The target is a sensory transduction regulatory protein from Methanococcoides, possibly just one domain of it: MKNKKIVVVEDELIVGMMIKLKLEKMGYTVAGIASRGKDAISMVKSIQPSLILMDIRLKGGIDGIDTAKMIRKAYSIPIVFITADSSKETRERADLVGHQGYLTKPFMDEDLGNIVHSVFYNSVGKAREVNVLA

The starting design is a 66-residue minibinder: MPTVAELALELVRAQARYKRRKIRAEARRAARGASEEQVRRYVDSNVRDLDDFVEILERFIRERLQ

Predicted structure:
């Protein structure tokens, strides 16, 4: 219960709030929404979430993949990337950083629910290495 | 003479109309050449979530900006 806080990183407010509402309807807790990579890093330090949903494209200085790199230097928090960019190059960058899931926009609610459930309730423990191509 | 709250509500509603059109426009990509049922499910689900969020925001505006 206390260990299932989600932080959403999304630069478009309405999109971030809709993701929060979808997750809450599924029974998850979204403890914060950050709109920029720098703010996401600060929020993760403060909240210590159990999962980060990270949009790859962020306005401002650093993108979501670079943000994830910085977070991983300090924390071992699962990260699921969300992106409208389906290019092979972006996927390869994300895979090198490592992640527990990769979700392409636009997505069905079931796709979001399945990925988040997999991260929190992985039945084999390390079955998530398919989504972590470090 | 509209109040700040009335202007904020108009802005929220305009943004909601825009997002509703965008949801419909992107539905076929979300379903990836999918059946009409999948396209419809995408639209219905996302419009419902948008409407729920808008209701929350409108209530907040009425309670805090009046």
């Amino acid at each position: 219960m206390k260990n299932k806080k989600i932080v959403v990183v999304e630069d478009e407010l309405i999109v971030g709030m809709m993701i929060k509402l979808k997750l809450e309807k599924m029974g998850y807790t979204v403890a914060g929404i950050a709109s920029r990579g720098k703010d996401a890093i600060s929020m993760v330090k403060s909240i210590q979430p159990s999962l980060i949903l990270m949009d790859i494209r962020l306005k401002g200085g650093i993108d979501g993949i670079d943000t994830a790199k910085m977070i991983r230097k300090a924390y071992s928090i699962p990260i699921v990337f969300i992106t409208a960019d389906s290019s092979k190059e972006t996927r390869e960058r994300a895979d090198l950083v490592g992640h527990q899931g990769y979700l392409t926009k636009p997505f069905m609610d079931e796709d979001l629910g399945n990925i988040v459930h997999s991260v929190f309730y992985n039945s084999v423990g390390k079955a998530r290495e398919v989504n972590v191509l470090a | 003479m509209p109040t700040v709250a009335e202007l904020a509500l108009e802005l929220v509603r305009a943004q909601a109309r825009y997002k509703r059109r965008k949801i419909r426009a992107e539905a076929r990509r979300a379903a990836r050449g999918a059946s009409e049922e999948q396209v419809r499910r995408y639209v219905d689900s996302n419009v419902r979530d948008l409407d729920d969020f808008v209701e929350i925001l409108e209530r907040f505006i009425r309670e805090r900006l009046q």

The target site combines helical residues, including I14, V15, M17, M18, K22, K25, D109 and E110, with loop residues such as E12, P106 and M108. The binder meets it with two helices. All structures and effects on binding here are predictions from computer models, not measurements.

## Variant 1

What happens when E26L/N46S changes one residue in each binder helix?

Result: The variant ranks far worse. Binder E26 only grazes target P106, while N46 hydrogen-bonds to target K22, a partner the shorter serine may not reach. No reliable bound structure emerges, so either replacement could be responsible.

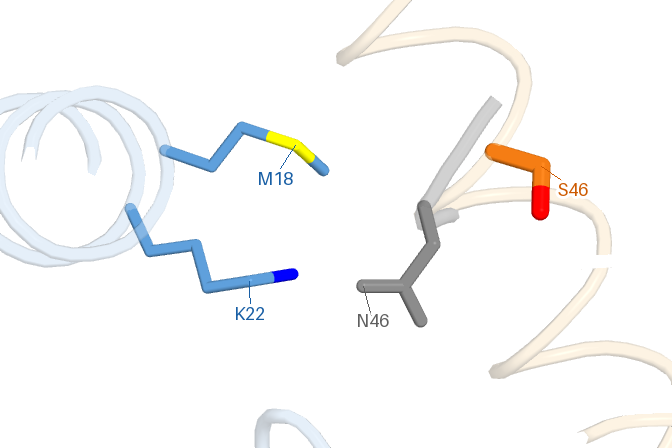
N46S is overlaid on the earlier pose near target M18 and K22, with the old side chain gray, the new orange and target residues blue. The close-ups each come from a single predicted structure, whose polar contacts are dashed; only those that persist from model to model count as bonds in the text.

## Variant 2

How does the starting design respond to E26V/L50F?

Result: Computed binding goes down. Binder F50 reaches target M17 as well as M18, and V26 lies against target E12 and V15 instead of near P106. The binder shifts, gaining packing on target I14 and M18 but losing its A30 contact with P106 and its polar links to target E110 and K22. The new packing apparently does not repay those losses.

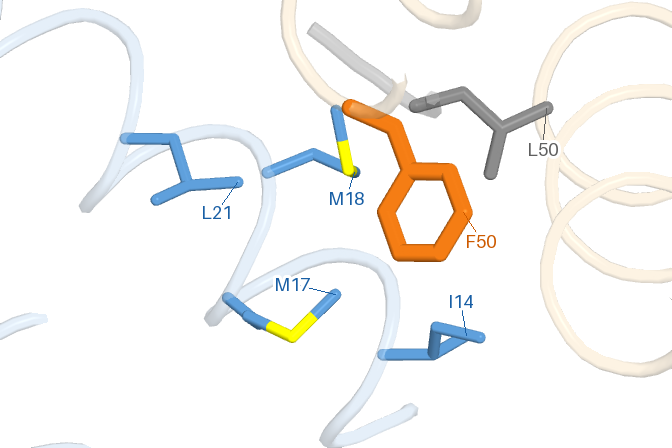
L50F is shown with target I14, M17, M18 and L21.

## Variant 3

What follows from I23L/S45D/N46V/F53Q?

Result: Predicted binding weakens sharply, and the placement becomes uncertain. Binder S45 hydrogen-bonds to target D109, which would probably repel an aspartate. Valine cannot keep N46's hydrogen bond, and glutamine puts a polar group where F53 covers target M17.

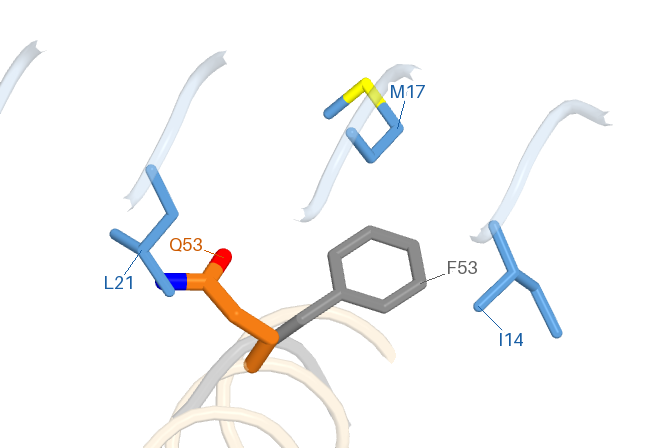
F53Q is overlaid on the earlier pose beside target I14, M17 and L21.

## Variant 4

Where does K19W/S45K leave the design?

Result: It ranks much worse, with no dependable pose. Tryptophan may be too bulky where binder K19 rests on target I14. Lysine could in principle pair with target D109, but may not fit where the small S45 does.

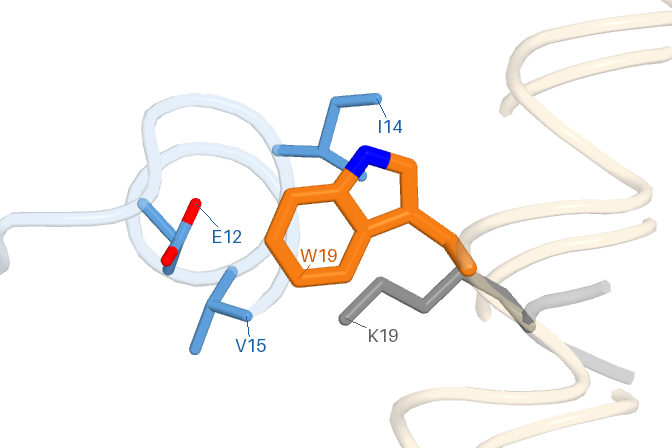
K19W is shown with target E12, I14 and V15.

## Variant 5

What is the effect of K19A/D49E/D52N/F53Y?

Result: Computed binding falls steeply, and the model cannot settle on an arrangement. In the starting design, binder D49 forms salt bridges with target K22 and K25, and D52 with K25. Lengthening one acid and neutralizing the other may disturb this network, though the shortened side chain at 19 or the added hydroxyl at 53 could also matter.

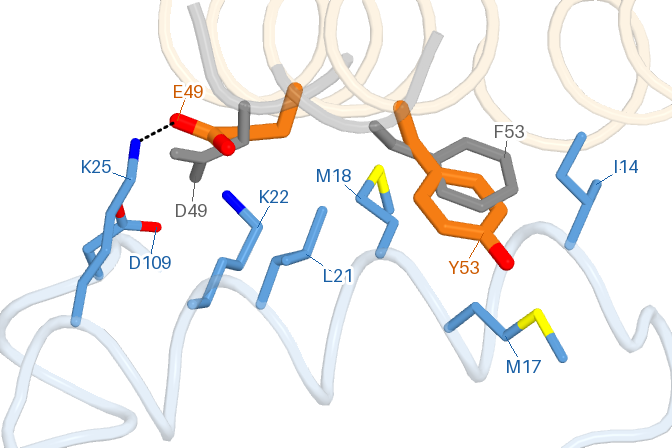
D49E and F53Y are shown with target M17, M18, K22, K25 and neighbors.

## Variant 6

How do two leucines, G33L/F53L, fare?

Result: They are predicted to strengthen binding greatly, and this becomes the best design so far. Binder L33 brushes target P106 and M108, where glycine had no stable contact. L53 keeps F53's packing on target M17, and binder L57 now joins it. Leucine may stabilize the first helix better than glycine and let the second sit more snugly, but the two effects cannot be separated.

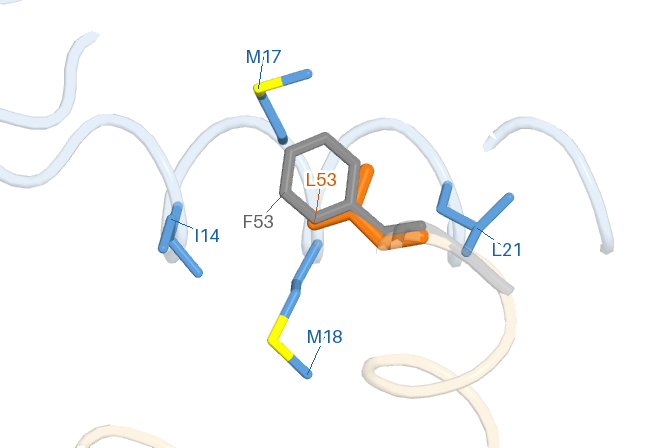
F53L is shown with target I14, M17, M18 and L21.

## Variant 7

What does Q15F/Q38I/R41Y/Y42T do to this double-leucine design?

Result: The ranking is far worse, and no convincing complex forms. Binder Q15 and Q38 make only glancing contacts, but R41 forms a salt bridge with target E110, and Y42 covers target P106, F107 and M108. Removing that charge and that broad ring plausibly loosens the hold on the loop.

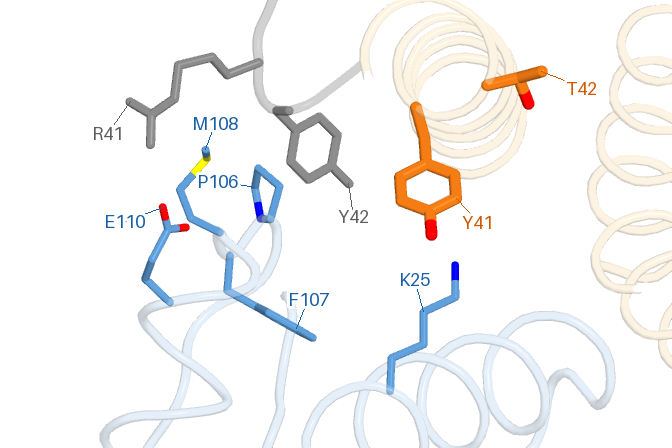
Y42T and R41Y are overlaid on the earlier pose near target P106, F107, M108 and E110.

## Variant 8

What about K19Q/E26L?

Result: Predicted binding drops heavily, without a trustworthy pose. In the best design so far, binder K19 lies against target I14 and M18, and E26 just reaches P106. E26L also appears in variant 1, although so light a contact hardly explains so large a loss.

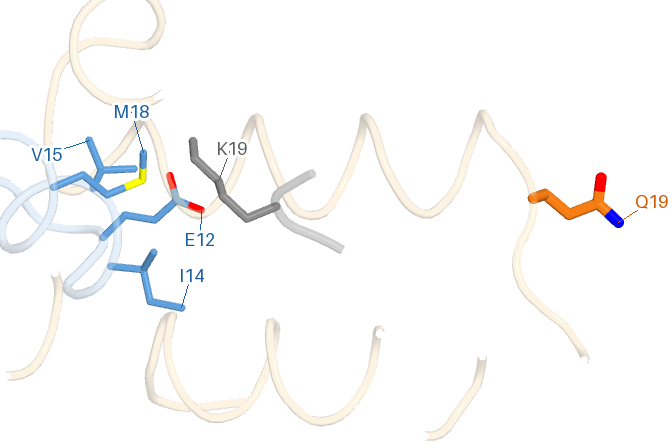
K19Q is overlaid on the earlier pose near target E12, I14, V15 and M18.

## Variant 9

What changes with the pairing E10A/K19Q?

Result: The ranking is about the same, and the pair is not kept. Binder position 10 stays off the target. Q19 retains target I14 and trades M18 packing for a hydrogen bond to E12. Glutamine thus seems tolerated, which points to E26L as the likelier trouble in variant 8.

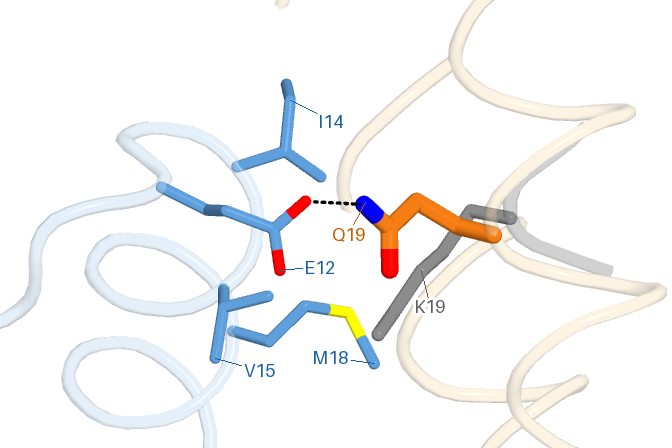
K19Q is shown with target E12, I14, V15 and M18.

## Variant 10

How does M1S/Q15M/K19Q/R24Y compare?

Result: It ranks better, and all four replacements carry forward. Binder M15 packs against target I14, which Q15 only skimmed, while Q19 keeps lysine's contacts with I14 and M18. Positions 1 and 24 make no lasting contact, and binder A30 leaves target P106. Methionine's nonpolar chain is a plausible source of the gain, though it is not tested alone.

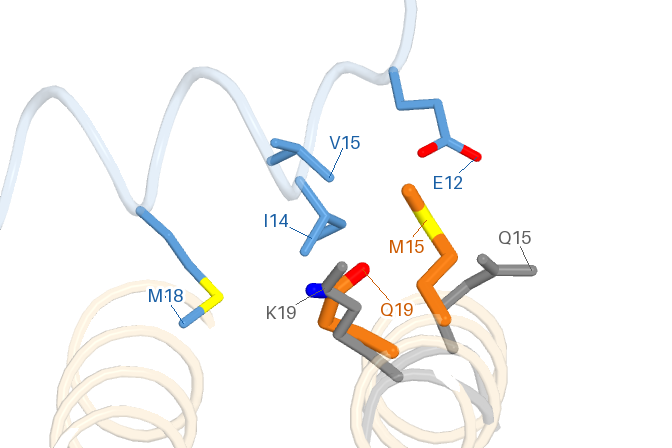
K19Q and Q15M are shown with target E12, I14, V15 and M18.

## Variant 11

What comes of adding Q19M/Q38H?

Result: Computed binding goes up, making this the best design so far. Binder M19 adds target V15 to its I14 and M18 contacts, and H38 settles on target V132, which Q38 only brushed. Binder Y18 also gains packing on target E12 and I14, plus a hydrogen bond to E12. Flexible methionine probably suits this hydrophobic patch, though H38 may share the credit.

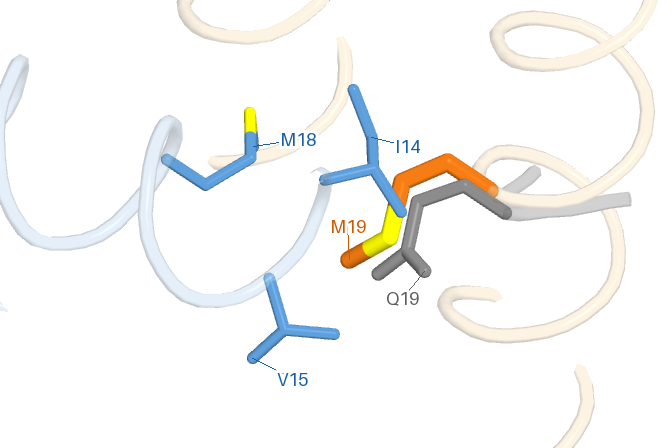
Q19M is shown with target I14, V15 and M18.

## Variant 12

How does the interface take Y18R/K22R/R29Q/D52N?

Result: The variant ranks far worse. Binder R18 loses tyrosine's packing and hydrogen bond, scarcely reaching target E12. Binder R22 keeps the E12 salt bridge but leaves V15 and approaches the like-charged target K105. Q29 loses a faint loop contact, and N52 gives up the salt bridge to target K25. These losses probably add up.

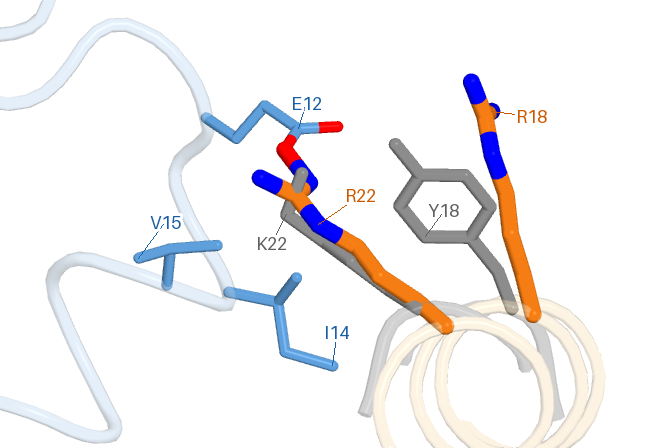
K22R and Y18R are shown with target E12, I14 and V15.

## Variant 13

What does A34K/R41Y bring?

Result: It is predicted to weaken binding. Binder Y41 stays on target M108 but exchanges the E110 salt bridge for packing and a hydrogen bond. K34 loses alanine's contact with target L133, and binder A30, L33 and H38 also let go of the target's tail, with H38 moving to M108. Either the lost charge pair or the released tail could explain the decline.

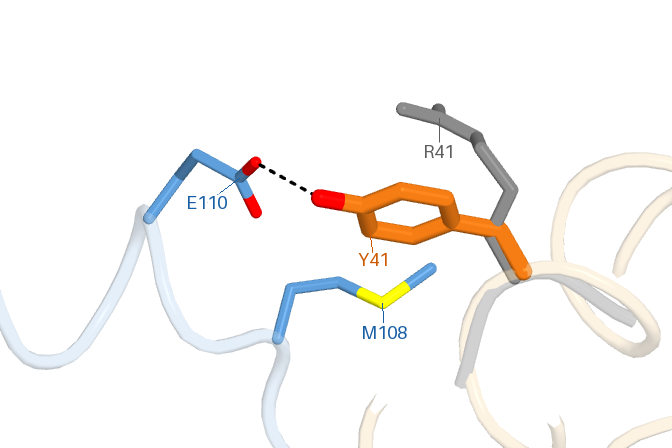
R41Y is shown with target M108 and E110.

## Variant 14

Which way does K22N/A30F/L33V/L57F move the prediction?

Result: Computed binding goes down. Binder N22 loses lysine's contacts with target E12 and V15. F30 lies on target P106 and M108 instead of L133, V33 no longer reaches target A134, and F57 keeps target M17. Binder E26, A34 and H38 lose contacts too, suggesting that the added rings cannot offset a broken salt bridge and a looser tail.

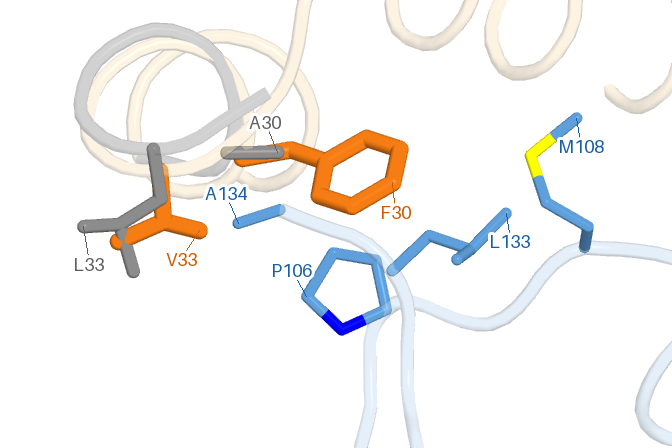
A30F and L33V are shown with target P106, M108, L133 and A134.

## Variant 15

What is the outcome of M19I/R41W/D49K/I56V?

Result: The design ranks much worse and has no credible pose. D49K puts a positive charge where the binder's aspartate pairs with target K22 and K25, so repulsion is likely. R41W also removes the charge facing target E110, and branched isoleucine may fit less well than M19. Binder I56 only skims target L21.

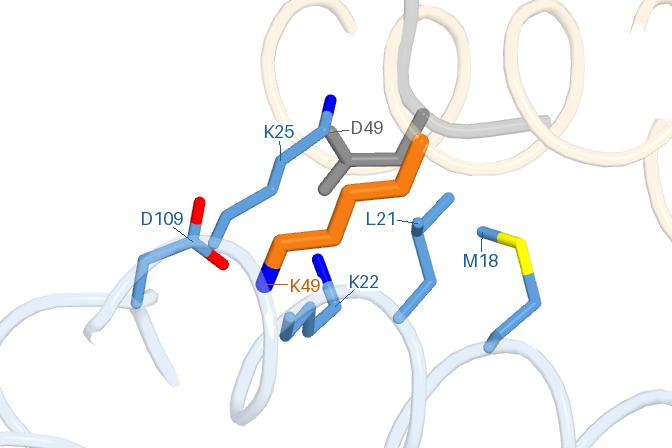
D49K is overlaid on the earlier pose near target M18, K22, K25 and D109.

## Variant 16

How does A30P/D52N affect the design?

Result: Predicted binding weakens. Binder P30 loses alanine's contact with target L133, and N52 exchanges the salt bridge to target K25 for a light touch on L21. Proline may also distort the first helix, which would fit the packing lost at binder Y18, M19 and E26.

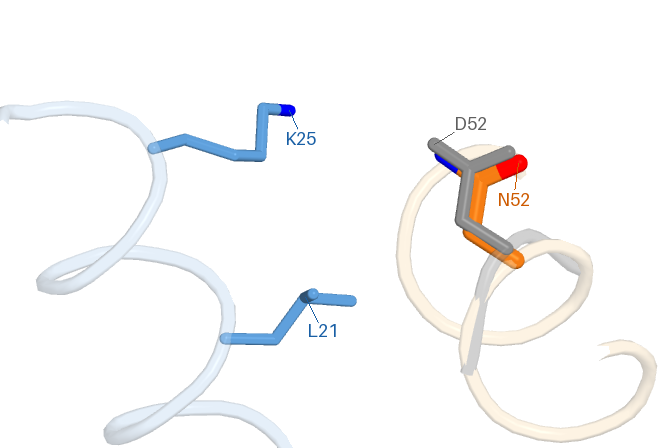
D52N is shown with target L21 and K25.

## What the predictions favor

The best design overall is variant 11, which ranks far better than the start and has a confidently modelled interface. It carries M1S/Q15M/K19M/R24Y/G33L/Q38H/F53L: SPTVAELALELVRAMARYMRRKIYAEARRAARLASEEHVRRYVDSNVRDLDDLVEILERFIRERLQ

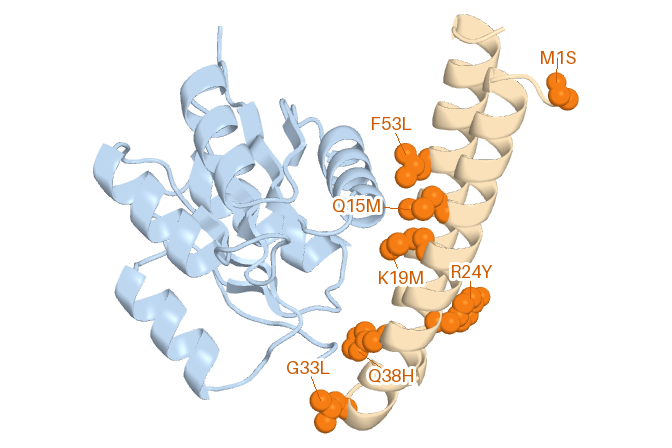
The final complex shows the target in pale blue, the binder in pale orange and side chains that differ from the start as orange spheres.

The predictions favor flexible, nonpolar side chains over target I14, V15, M17 and M18, supplied by binder M15, M19, L50, L53 and L57, with Y18 alongside. Binder Y42 spreads an aromatic ring over target P106 and F107, while A30, L33, A34 and H38 hold the target's tail.

Around this packing, they favor matched polar partners: binder K22 for target E12, R41 for E110, and the acids D49 and D52 for the target's K22 and K25. Binder S45 and N46 add neutral hydrogen bonds to target D109 and K22.

Changes to avoid include neutralizing or reversing those charges, replacing binder E26 with a hydrophobic residue, adding bulky rings at 19, 30 or 50, and putting proline in the first helix. Because every variant combines replacements, these preferences remain inferences.